# Side-chain replacements in a nanobody directed at a transcription factor

The target was a transcription factor protein, or possibly one domain of it.

Target sequence: MIQGMETEQRVDLLLSLTNVRSESQISALKRHFVDGLNASACAAFEGIPESNFQRVIDRVQEVDAKIEQIKDLDWARFKSEK

The site combined the N-terminal segment (Ile2 to Met5) with a helix–loop–helix stretch running from Arg31 to Phe45, whose loop comprised Gly36, Leu37 and Asn38. The binder was a nanobody of 120 residues, numbered sequentially along the chain.

Starting binder sequence: QVQLQESGGGLVQPGGSLRLSCAASGLTYTNYAWSWYRQAPGKERELVATTSHRGDRTQYADSVKGRFTISRDNAKNTVSLQMNSLKPEDTAVYYCNLNAFDYYGSEDYWGQGTQVTVSS

The two are predicted to dock like this:
Amino acid sequence: MIQGMETEQRVDLLLSLTNVRSESQISALKRHFVDGLNASACAAFEGIPESNFQRVIDRVQEVDAKIEQIKDLDWARFKSEK
Amino acid sequence: QVQLQESGGGLVQPGGSLRLSCAASGLTYTNYAWSWYRQAPGKERELVATTSHRGDRTQYADSVKGRFTISRDNAKNTVSLQMNSLKPEDTAVYYCNLNAFDYYGSEDYWGQGTQVTVSS
């Protein structure tokens, strides 16, 4: 995921594949990835420690990276089944 | 080399107003989120206000809501903080922060600060 370039819908889908449920963490993620606010500012406004917010960022980035790997595998399979 | 310069600080009576400005030079990124921070003597630096690179998302600390207004001018690469109804507890050094970002990452730039003193 890229700061300021994501949609709420895509962030919601990625979050559905995690155990993240904190409304403050979810709000901070959307301010950062959808709205493009600084990660440290997002954590500060939600009253969450920066290290806790960074772990949530890392978790959703892991899920995003796995989805991109699955898409790459599906694309390779599509080309071979043609 | 990005450089930030704050201006507009000074001494003001309680209930007065000030307008802070921060100008950026040497920008190479295309997206910039702006923030204002402040630090009073013996206290940790605190976030006061922030605005997004598109200017469509703005947030304020609870202690300044309704009194302070952040605004940006992309043509001049400046951010401003209009501070109204000033209180002695607003006395601090105010810093502008520019968070510049692109596809590859982000970087924070800081000004040297401008003193605001609210005293009866």

Nothing was measured in a laboratory: a computer model predicted every structure and judged every effect. Each mutant was made from, and compared with, the best design so far, initially the starting binder. All replacements were in the binder.

## Contacts made by CDR2 and CDR3

Replacing histidine 53 with phenylalanine made the binder far less likely to bind, by the model. In CDR2, His53 had formed a hydrogen bond to the backbone of target Asp35, which a phenyl ring cannot do. That loss may have mattered in this design, but the mutant could not be placed reliably on the target.

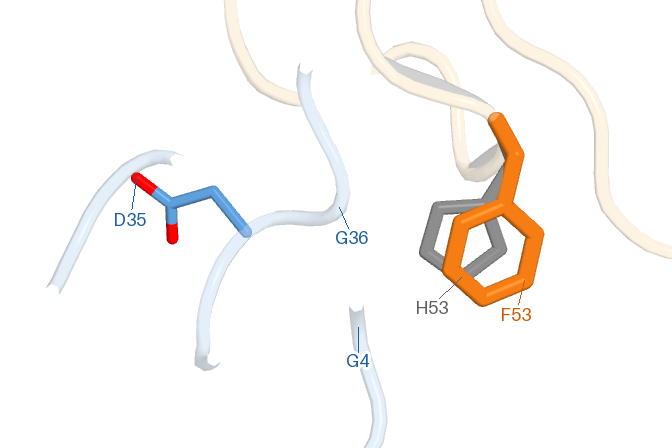
Histidine 53 to phenylalanine, overlaid on the earlier pose near target Gly4, Asp35 and Gly36, with the old side chain gray, the new one orange and target residues blue, as in every close-up. Each close-up shows one of several predicted models, with close polar atoms joined by dashes; the text counts only contacts that most of the models share.

The mutant carrying aspartate 108 to lysine ranked far lower and had no dependable binding geometry. Asp108, in CDR3, had hydrogen-bonded to target Asn38. Lysine is longer, oppositely charged and unable to accept a hydrogen bond, so it probably suited this polar spot poorly.

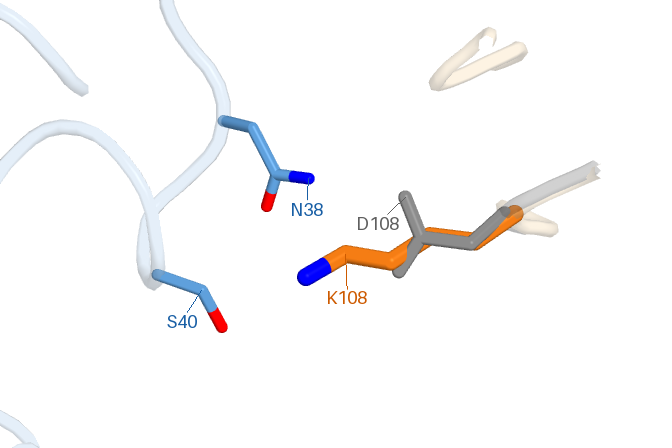
Aspartate 108 to lysine, overlaid on the earlier pose near target Asn38 and Ser40.

With arginine 54 to lysine and phenylalanine 101 to leucine, predicted affinity fell steeply and the complex became uncertain. Arg54 (CDR2) had hydrogen-bonded to the backbone of target Gly4 and Val34, while Phe101 (CDR3) had rested against Gln3 and Gly36. Lysine retains the charge with fewer donor groups, and leucine lacks the flat ring; either could have been responsible.

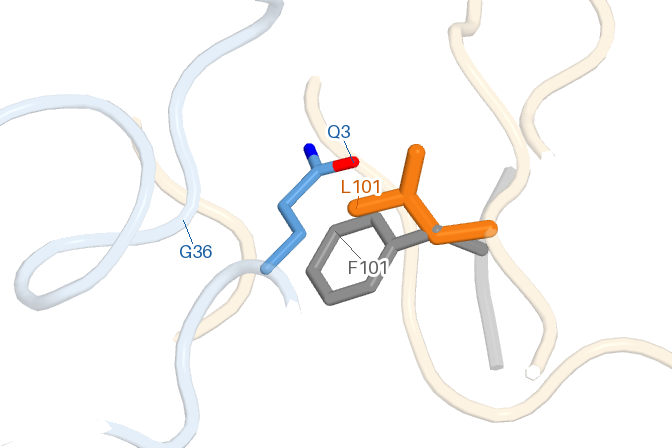
Phenylalanine 101 to leucine, overlaid on the earlier pose near target Gln3 and Gly36.

Tyrosine 103 to glycine, together with glutamate 107 to alanine, also ranked far lower, with no convincing pose. Of these CDR3 residues, Tyr103 had covered target Ile2 and Met5, whereas Glu107 had no lasting contact. Losing that cover and loosening the loop with glycine seemed the likelier cause, although the replacements were not separated.

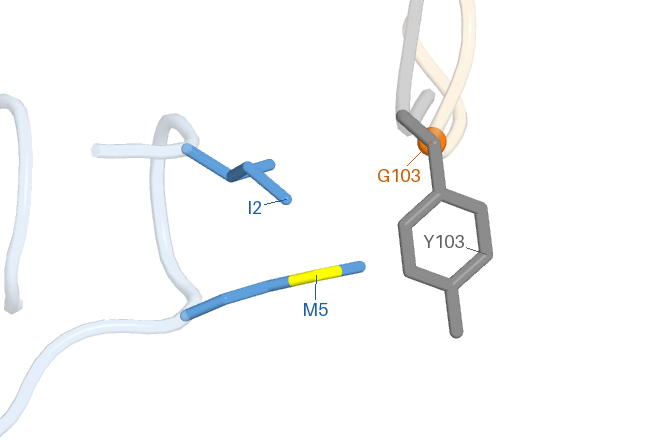
Tyrosine 103 to glycine, overlaid on the earlier pose near target Ile2 and Met5.

## The surface around target Asp35, Leu37 and Phe45

Predicted affinity rose with arginine 57 to histidine and asparagine 97 to glutamine, and this mutant became the best design so far. Arg57 (CDR2) had formed a salt bridge with target Asp35 but lay near the like-charged Arg31; histidine simply rested on Asp35. In CDR3, Gln97, one methylene longer, hydrogen-bonded to target Asn38, which Asn97 had only grazed. Binder Asn99 also gained a bond to Asn38, while His53 lost its bond to Asp35. Less repulsion, better hydrogen bonding or both could explain the gain.

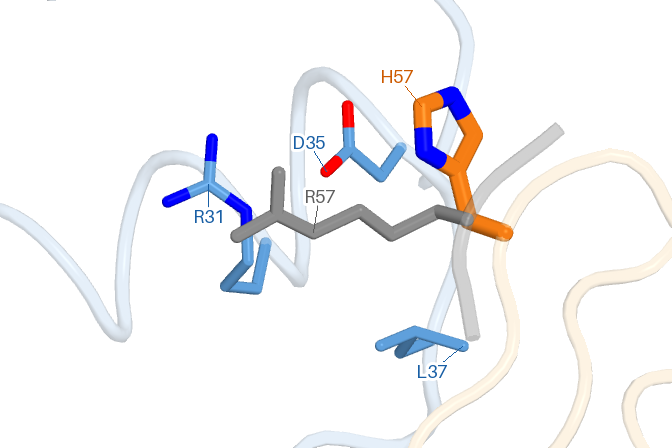
Arginine 57 to histidine, with target Arg31, Asp35 and Leu37.

Glutamine 59 to proline with aspartate 102 to tyrosine ranked lower. Pro59 (CDR2) preserved the packing on target Leu37 and Phe45, and Tyr102 (CDR3) found no stable partner where aspartate had brushed Ile2. Binder Asn99 lost its hydrogen bond to Asn38, perhaps because proline or the added ring shifted the fit.

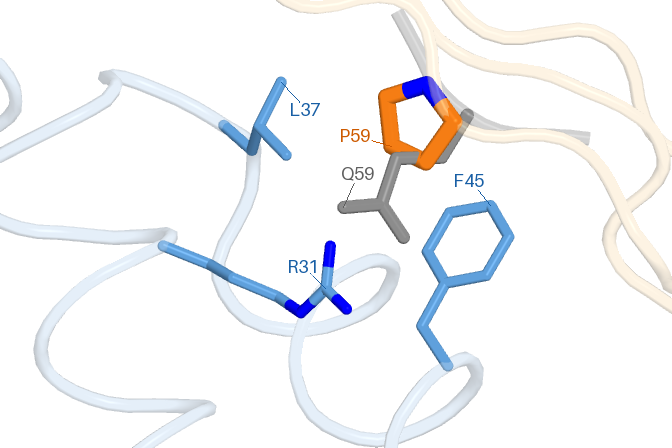
Glutamine 59 to proline, with target Arg31, Leu37 and Phe45.

By the model, binding became much less likely with threonine 50 to tyrosine and phenylalanine 101 to threonine, and no reliable complex emerged. Thr50 (CDR2) had fitted against target Leu37, Ala41 and Phe45, where tyrosine may have been too large. Threonine at 101 also offered less surface than the ring that had lain on target Gln3.

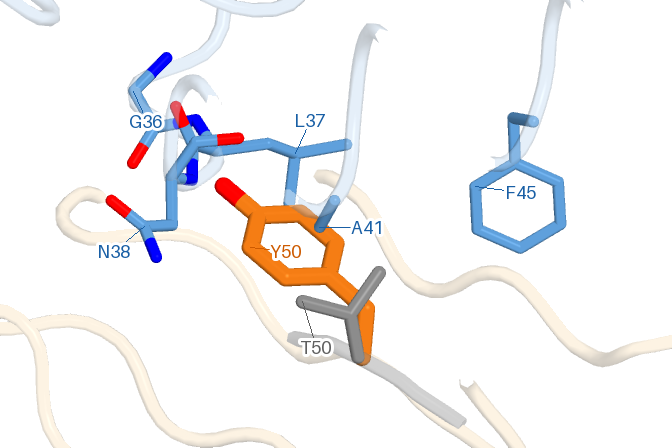
Threonine 50 to tyrosine, overlaid on the earlier pose near target Gly36, Leu37, Asn38, Ala41 and Phe45.

Combining serine 35 to phenylalanine with phenylalanine 101 to tyrosine sharply lowered predicted affinity. Both residues gained contacts: Phe35 (CDR1) pressed on target Leu37 and Ala41, where serine had just reached Ala41, and Tyr101 added Gly4 and Gly36 to Gln3. However, binder Leu47, Thr50 and Gln59 lost contact with target Ala44, Ala41 and Leu37, respectively. The extra bulk may have pushed the surfaces apart.

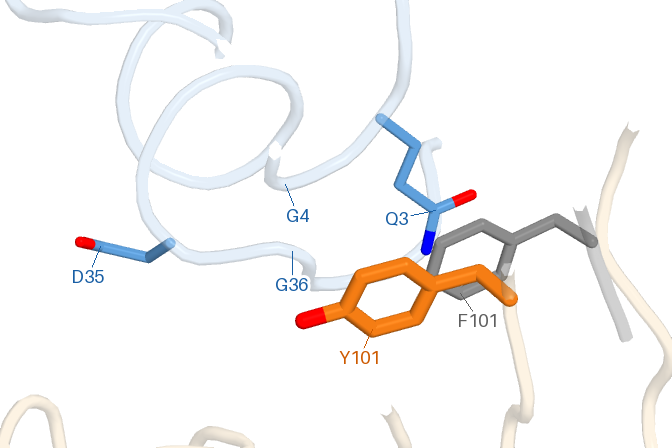
Phenylalanine 101 to tyrosine, with target Gln3, Gly4, Asp35 and Gly36.

Glutamine 59 to isoleucine ranked higher and was carried forward. Isoleucine kept the contacts with target Leu37 and Phe45 and added Arg31. Binder Ser52 moved against Leu37, while Thr50 withdrew from Leu37 and Phe45. Because this replacement was made alone, the gain belonged to it, plausibly because a branched hydrocarbon suited the nonpolar patch better than an amide.

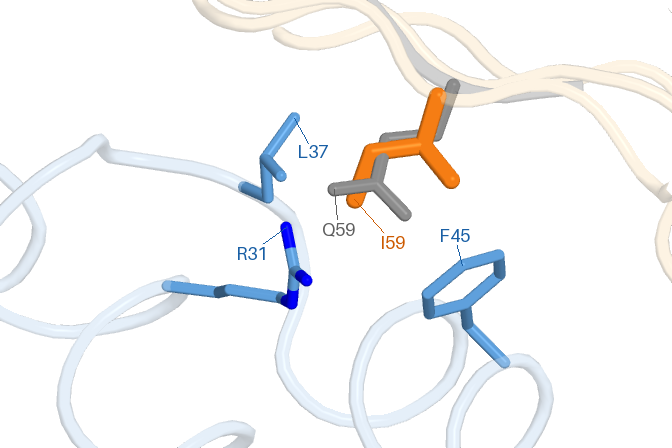
Glutamine 59 to isoleucine, with target Arg31, Leu37 and Phe45.

Threonine 50 to proline plus arginine 54 to asparagine left predicted affinity about the same and was not retained. The compact proline lay on target Ala41 as threonine had. Asn54 lost the hydrogen bond to the Gly4 backbone, but a new one between the backbones of binder His53 and target Gly36 may have compensated.

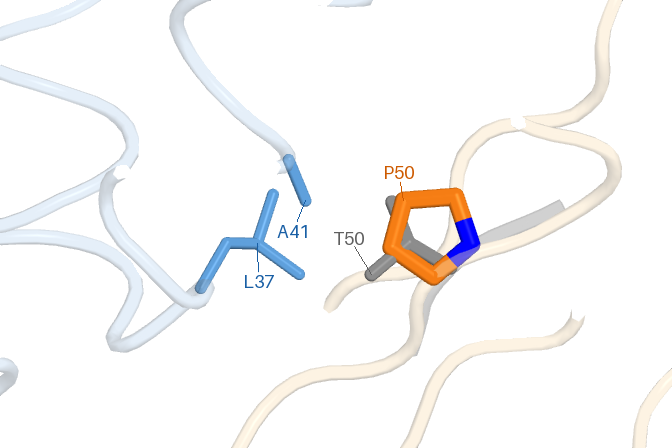
Threonine 50 to proline, with target Leu37 and Ala41.

## The target loop from Gly36 to Asn38 and its flanks

The mutant with threonine 51 to leucine and histidine 53 to arginine was far less likely to bind, by the model. Position 51 (CDR2) remained marginal to target Leu37. Arg53 hydrogen-bonded to the backbone of target Gly4, which histidine had only skimmed, but binder Arg54 lost that same bond and Asp108 lost its bond to Asn38. The adjacent arginines may have competed for one acceptor.

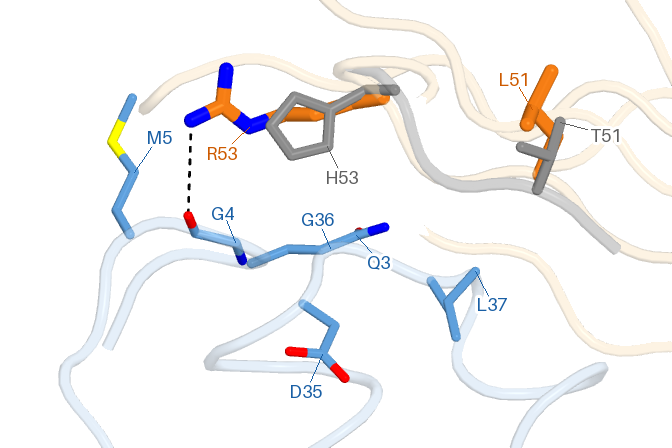
Histidine 53 to arginine and threonine 51 to leucine, with target Gln3, Gly4, Met5, Asp35, Gly36 and Leu37.

Alanine 33 to valine, paired with phenylalanine 101 to leucine, ranked much lower and left the binder's placement unresolved. Ala33 (CDR1) had sat at the edge of contact with target Gly36 and Asn38, so a branched side chain may have crowded that loop. Leucine again removed the ring from target Gln3, an equally possible cause.

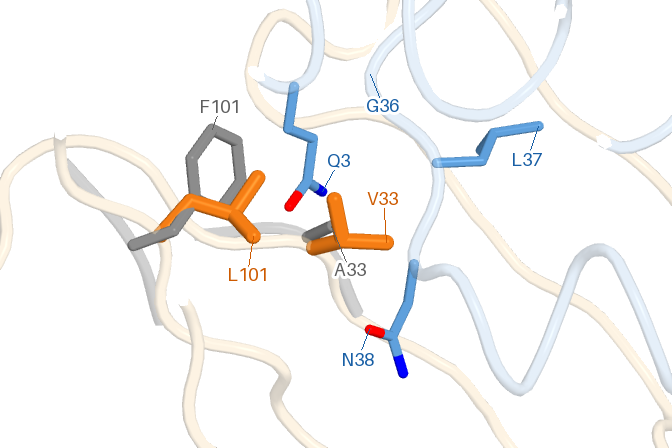
Phenylalanine 101 to leucine and alanine 33 to valine, overlaid on the earlier pose near target Gln3, Gly36, Leu37 and Asn38.

Histidine 57 to arginine and isoleucine 59 to glutamine, both reversions, caused a large fall in predicted affinity. The salt bridge with target Asp35 returned, and binder Thr50 regained Leu37 and Phe45. However, Gln59 and Ser52 no longer packed on Leu37, and Asp108 lost its bond to Asn38. The salt bridge apparently did not make up for these losses.

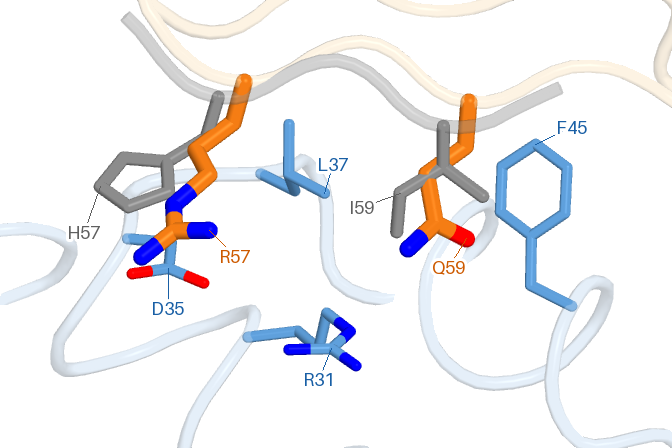
Isoleucine 59 to glutamine and histidine 57 to arginine, with target Arg31, Asp35, Leu37 and Phe45.

With alanine 33 to tyrosine and tyrosine 103 to glutamine, the model rated binding far less likely and settled on no pose. A large ring at 33 may not have fitted beside target Gly36 and Asn38. Glutamine at 103 also gave up the aromatic surface that had covered target Ile2.

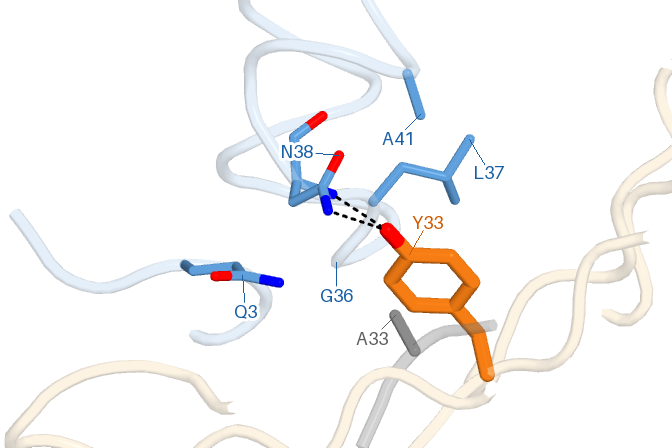
Alanine 33 to tyrosine, with target Gln3, Gly36, Leu37, Asn38 and Ala41.

Predicted affinity dropped greatly with threonine 50 to isoleucine and glutamine 97 to threonine, and the binding mode was uncertain. Isoleucine added bulk where Thr50 had met target Ala41. Threonine at 97 was probably too short to keep the hydrogen bond to target Asn38.

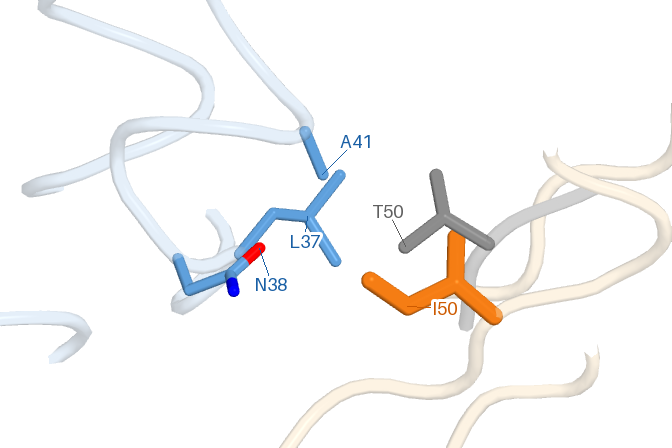
Threonine 50 to isoleucine, with target Leu37, Asn38 and Ala41.

## The target's N-terminal segment

Threonine 51 to serine with tyrosine 103 to arginine ranked about level with the best design so far, which stayed in place. Ser51, like threonine, scarcely met target Leu37. Arg103 lay against Ile2 as tyrosine had, suggesting that a long side chain with a flat end could stand in for the ring.

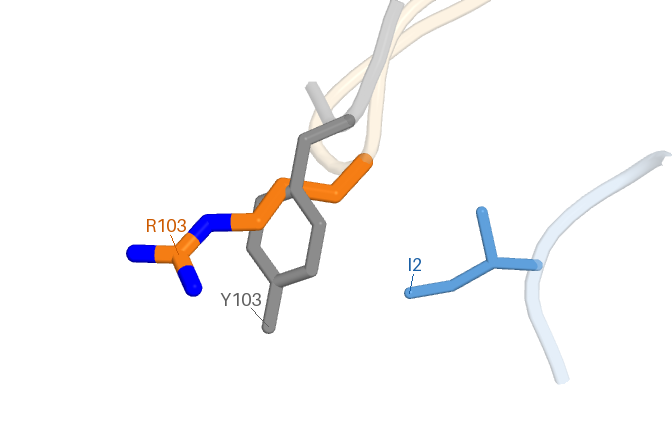
Tyrosine 103 to arginine, with target Ile2.

Histidine 53 to phenylalanine with serine 106 to asparagine made binding more likely, by the model, and both replacements were kept. Phe53 packed against target Gly4, Met5 and Gly36, where histidine had only lightly touched Gly4, Asp35 and Gly36. Asn106 (CDR3) turned a glancing contact with target Gln3 into a hydrogen bond. Framework Tyr37 gained a bond to the backbone of target Ala41, while Asp108 lost its bond to Asn38.

Phenylalanine 53 had fared very poorly in the starting binder, where it displaced a histidine bonded to Asp35. That bond had since gone, so the ring may now have cost less, although Asn106 could also account for the gain.

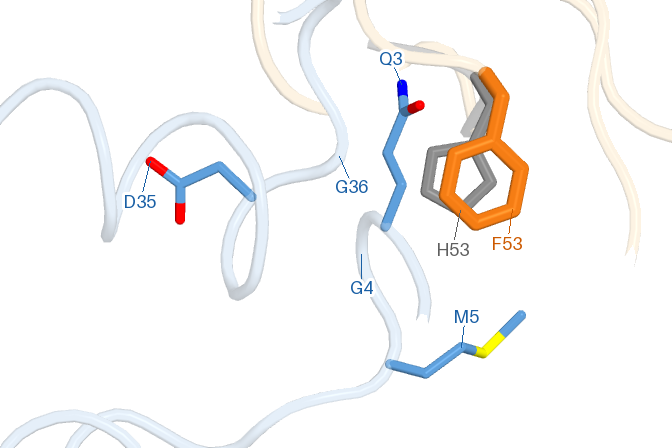
Histidine 53 to phenylalanine, with target Gln3, Gly4, Met5, Asp35 and Gly36.

Threonine 51 to proline and phenylalanine 53 to leucine together ranked far lower. Leu53 kept target Gly36 and formed a main-chain hydrogen bond with Asp35, but no longer covered Gly4 and Met5. Pro51 remained peripheral, yet binder Leu47, Thr50 and Ser52 lost contact with target Phe45, Ala41 and Gly36, respectively. Despite some new contacts, proline may have distorted CDR2.

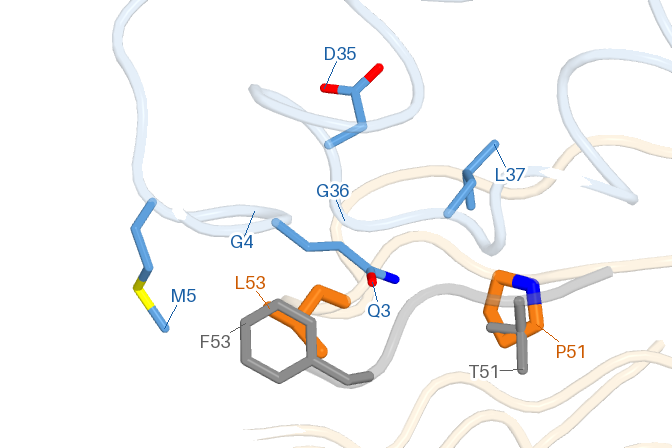
Phenylalanine 53 to leucine and threonine 51 to proline, with target Gln3, Gly4, Met5, Asp35, Gly36 and Leu37.

On its own, phenylalanine 53 to leucine lowered predicted affinity, though less severely. A main-chain hydrogen bond with target Gly36 replaced the packing on Gly4, Met5 and Gly36, and binder Tyr37 lost its bond to Ala41. A flat ring probably matched the exposed glycine backbones better, and the milder loss suggested that Pro51 had added a penalty of its own.

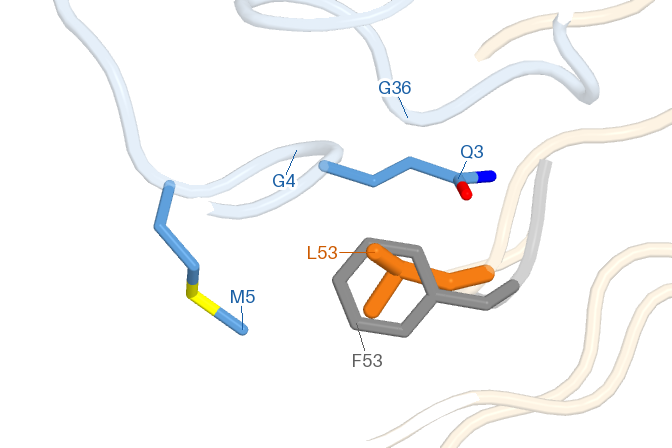
Phenylalanine 53 to leucine, with target Gln3, Gly4, Met5 and Gly36.

## The interface as a whole

The best design overall carried five replacements: histidine 53 to phenylalanine, arginine 57 to histidine, glutamine 59 to isoleucine, asparagine 97 to glutamine and serine 106 to asparagine. It ranked far higher than the starting binder, and its interface was predicted with confidence.

Final binder sequence: QVQLQESGGGLVQPGGSLRLSCAASGLTYTNYAWSWYRQAPGKERELVATTSFRGDHTIYADSVKGRFTISRDNAKNTVSLQMNSLKPEDTAVYYCQLNAFDYYGNEDYWGQGTQVTVSS

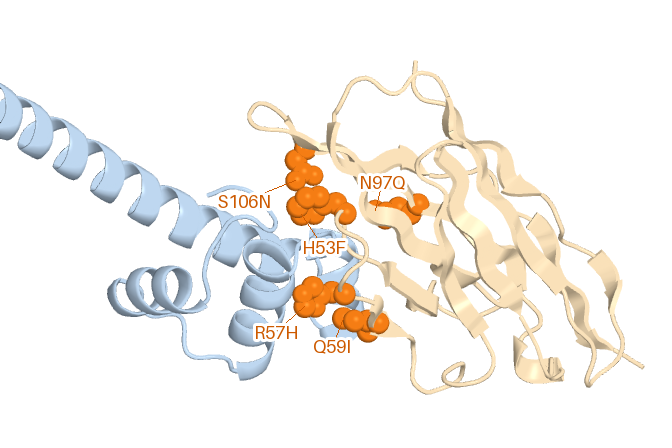
The whole final complex, with the target pale blue, the binder pale orange and side chains differing from the start as orange spheres.

The predictions favored nonpolar cover for the target's helical face: binder Ile59 on Arg31, Leu37 and Phe45, and Leu47 on Ala41 and Phe45, with compact residues at 50 and 52. The N-terminal segment was best served by broad side chains, namely Phe53 over Gly4 and Met5, Phe101 on Gln3, and tyrosine or arginine at 103 on Ile2.

Around this packing, the favored design offered hydrogen bonds from binder Asn99 to target Gln3 and Asn38, Asn106 to Gln3, Asp108 to Ser40, and Tyr37 and Arg54 to the backbones of Ala41 and Gly4. It also had glutamine at 97, near Asn38, and histidine rather than arginine at 57, near Asp35 and Arg31.

The predictions argued most directly against lysine at binder position 108 and leucine at 53. From paired replacements only, they also disfavored added bulk at 33, 35 and 50, arginine at 53, proline at 51 or 59, glycine or glutamine at 103, and every tested substitute for Phe101.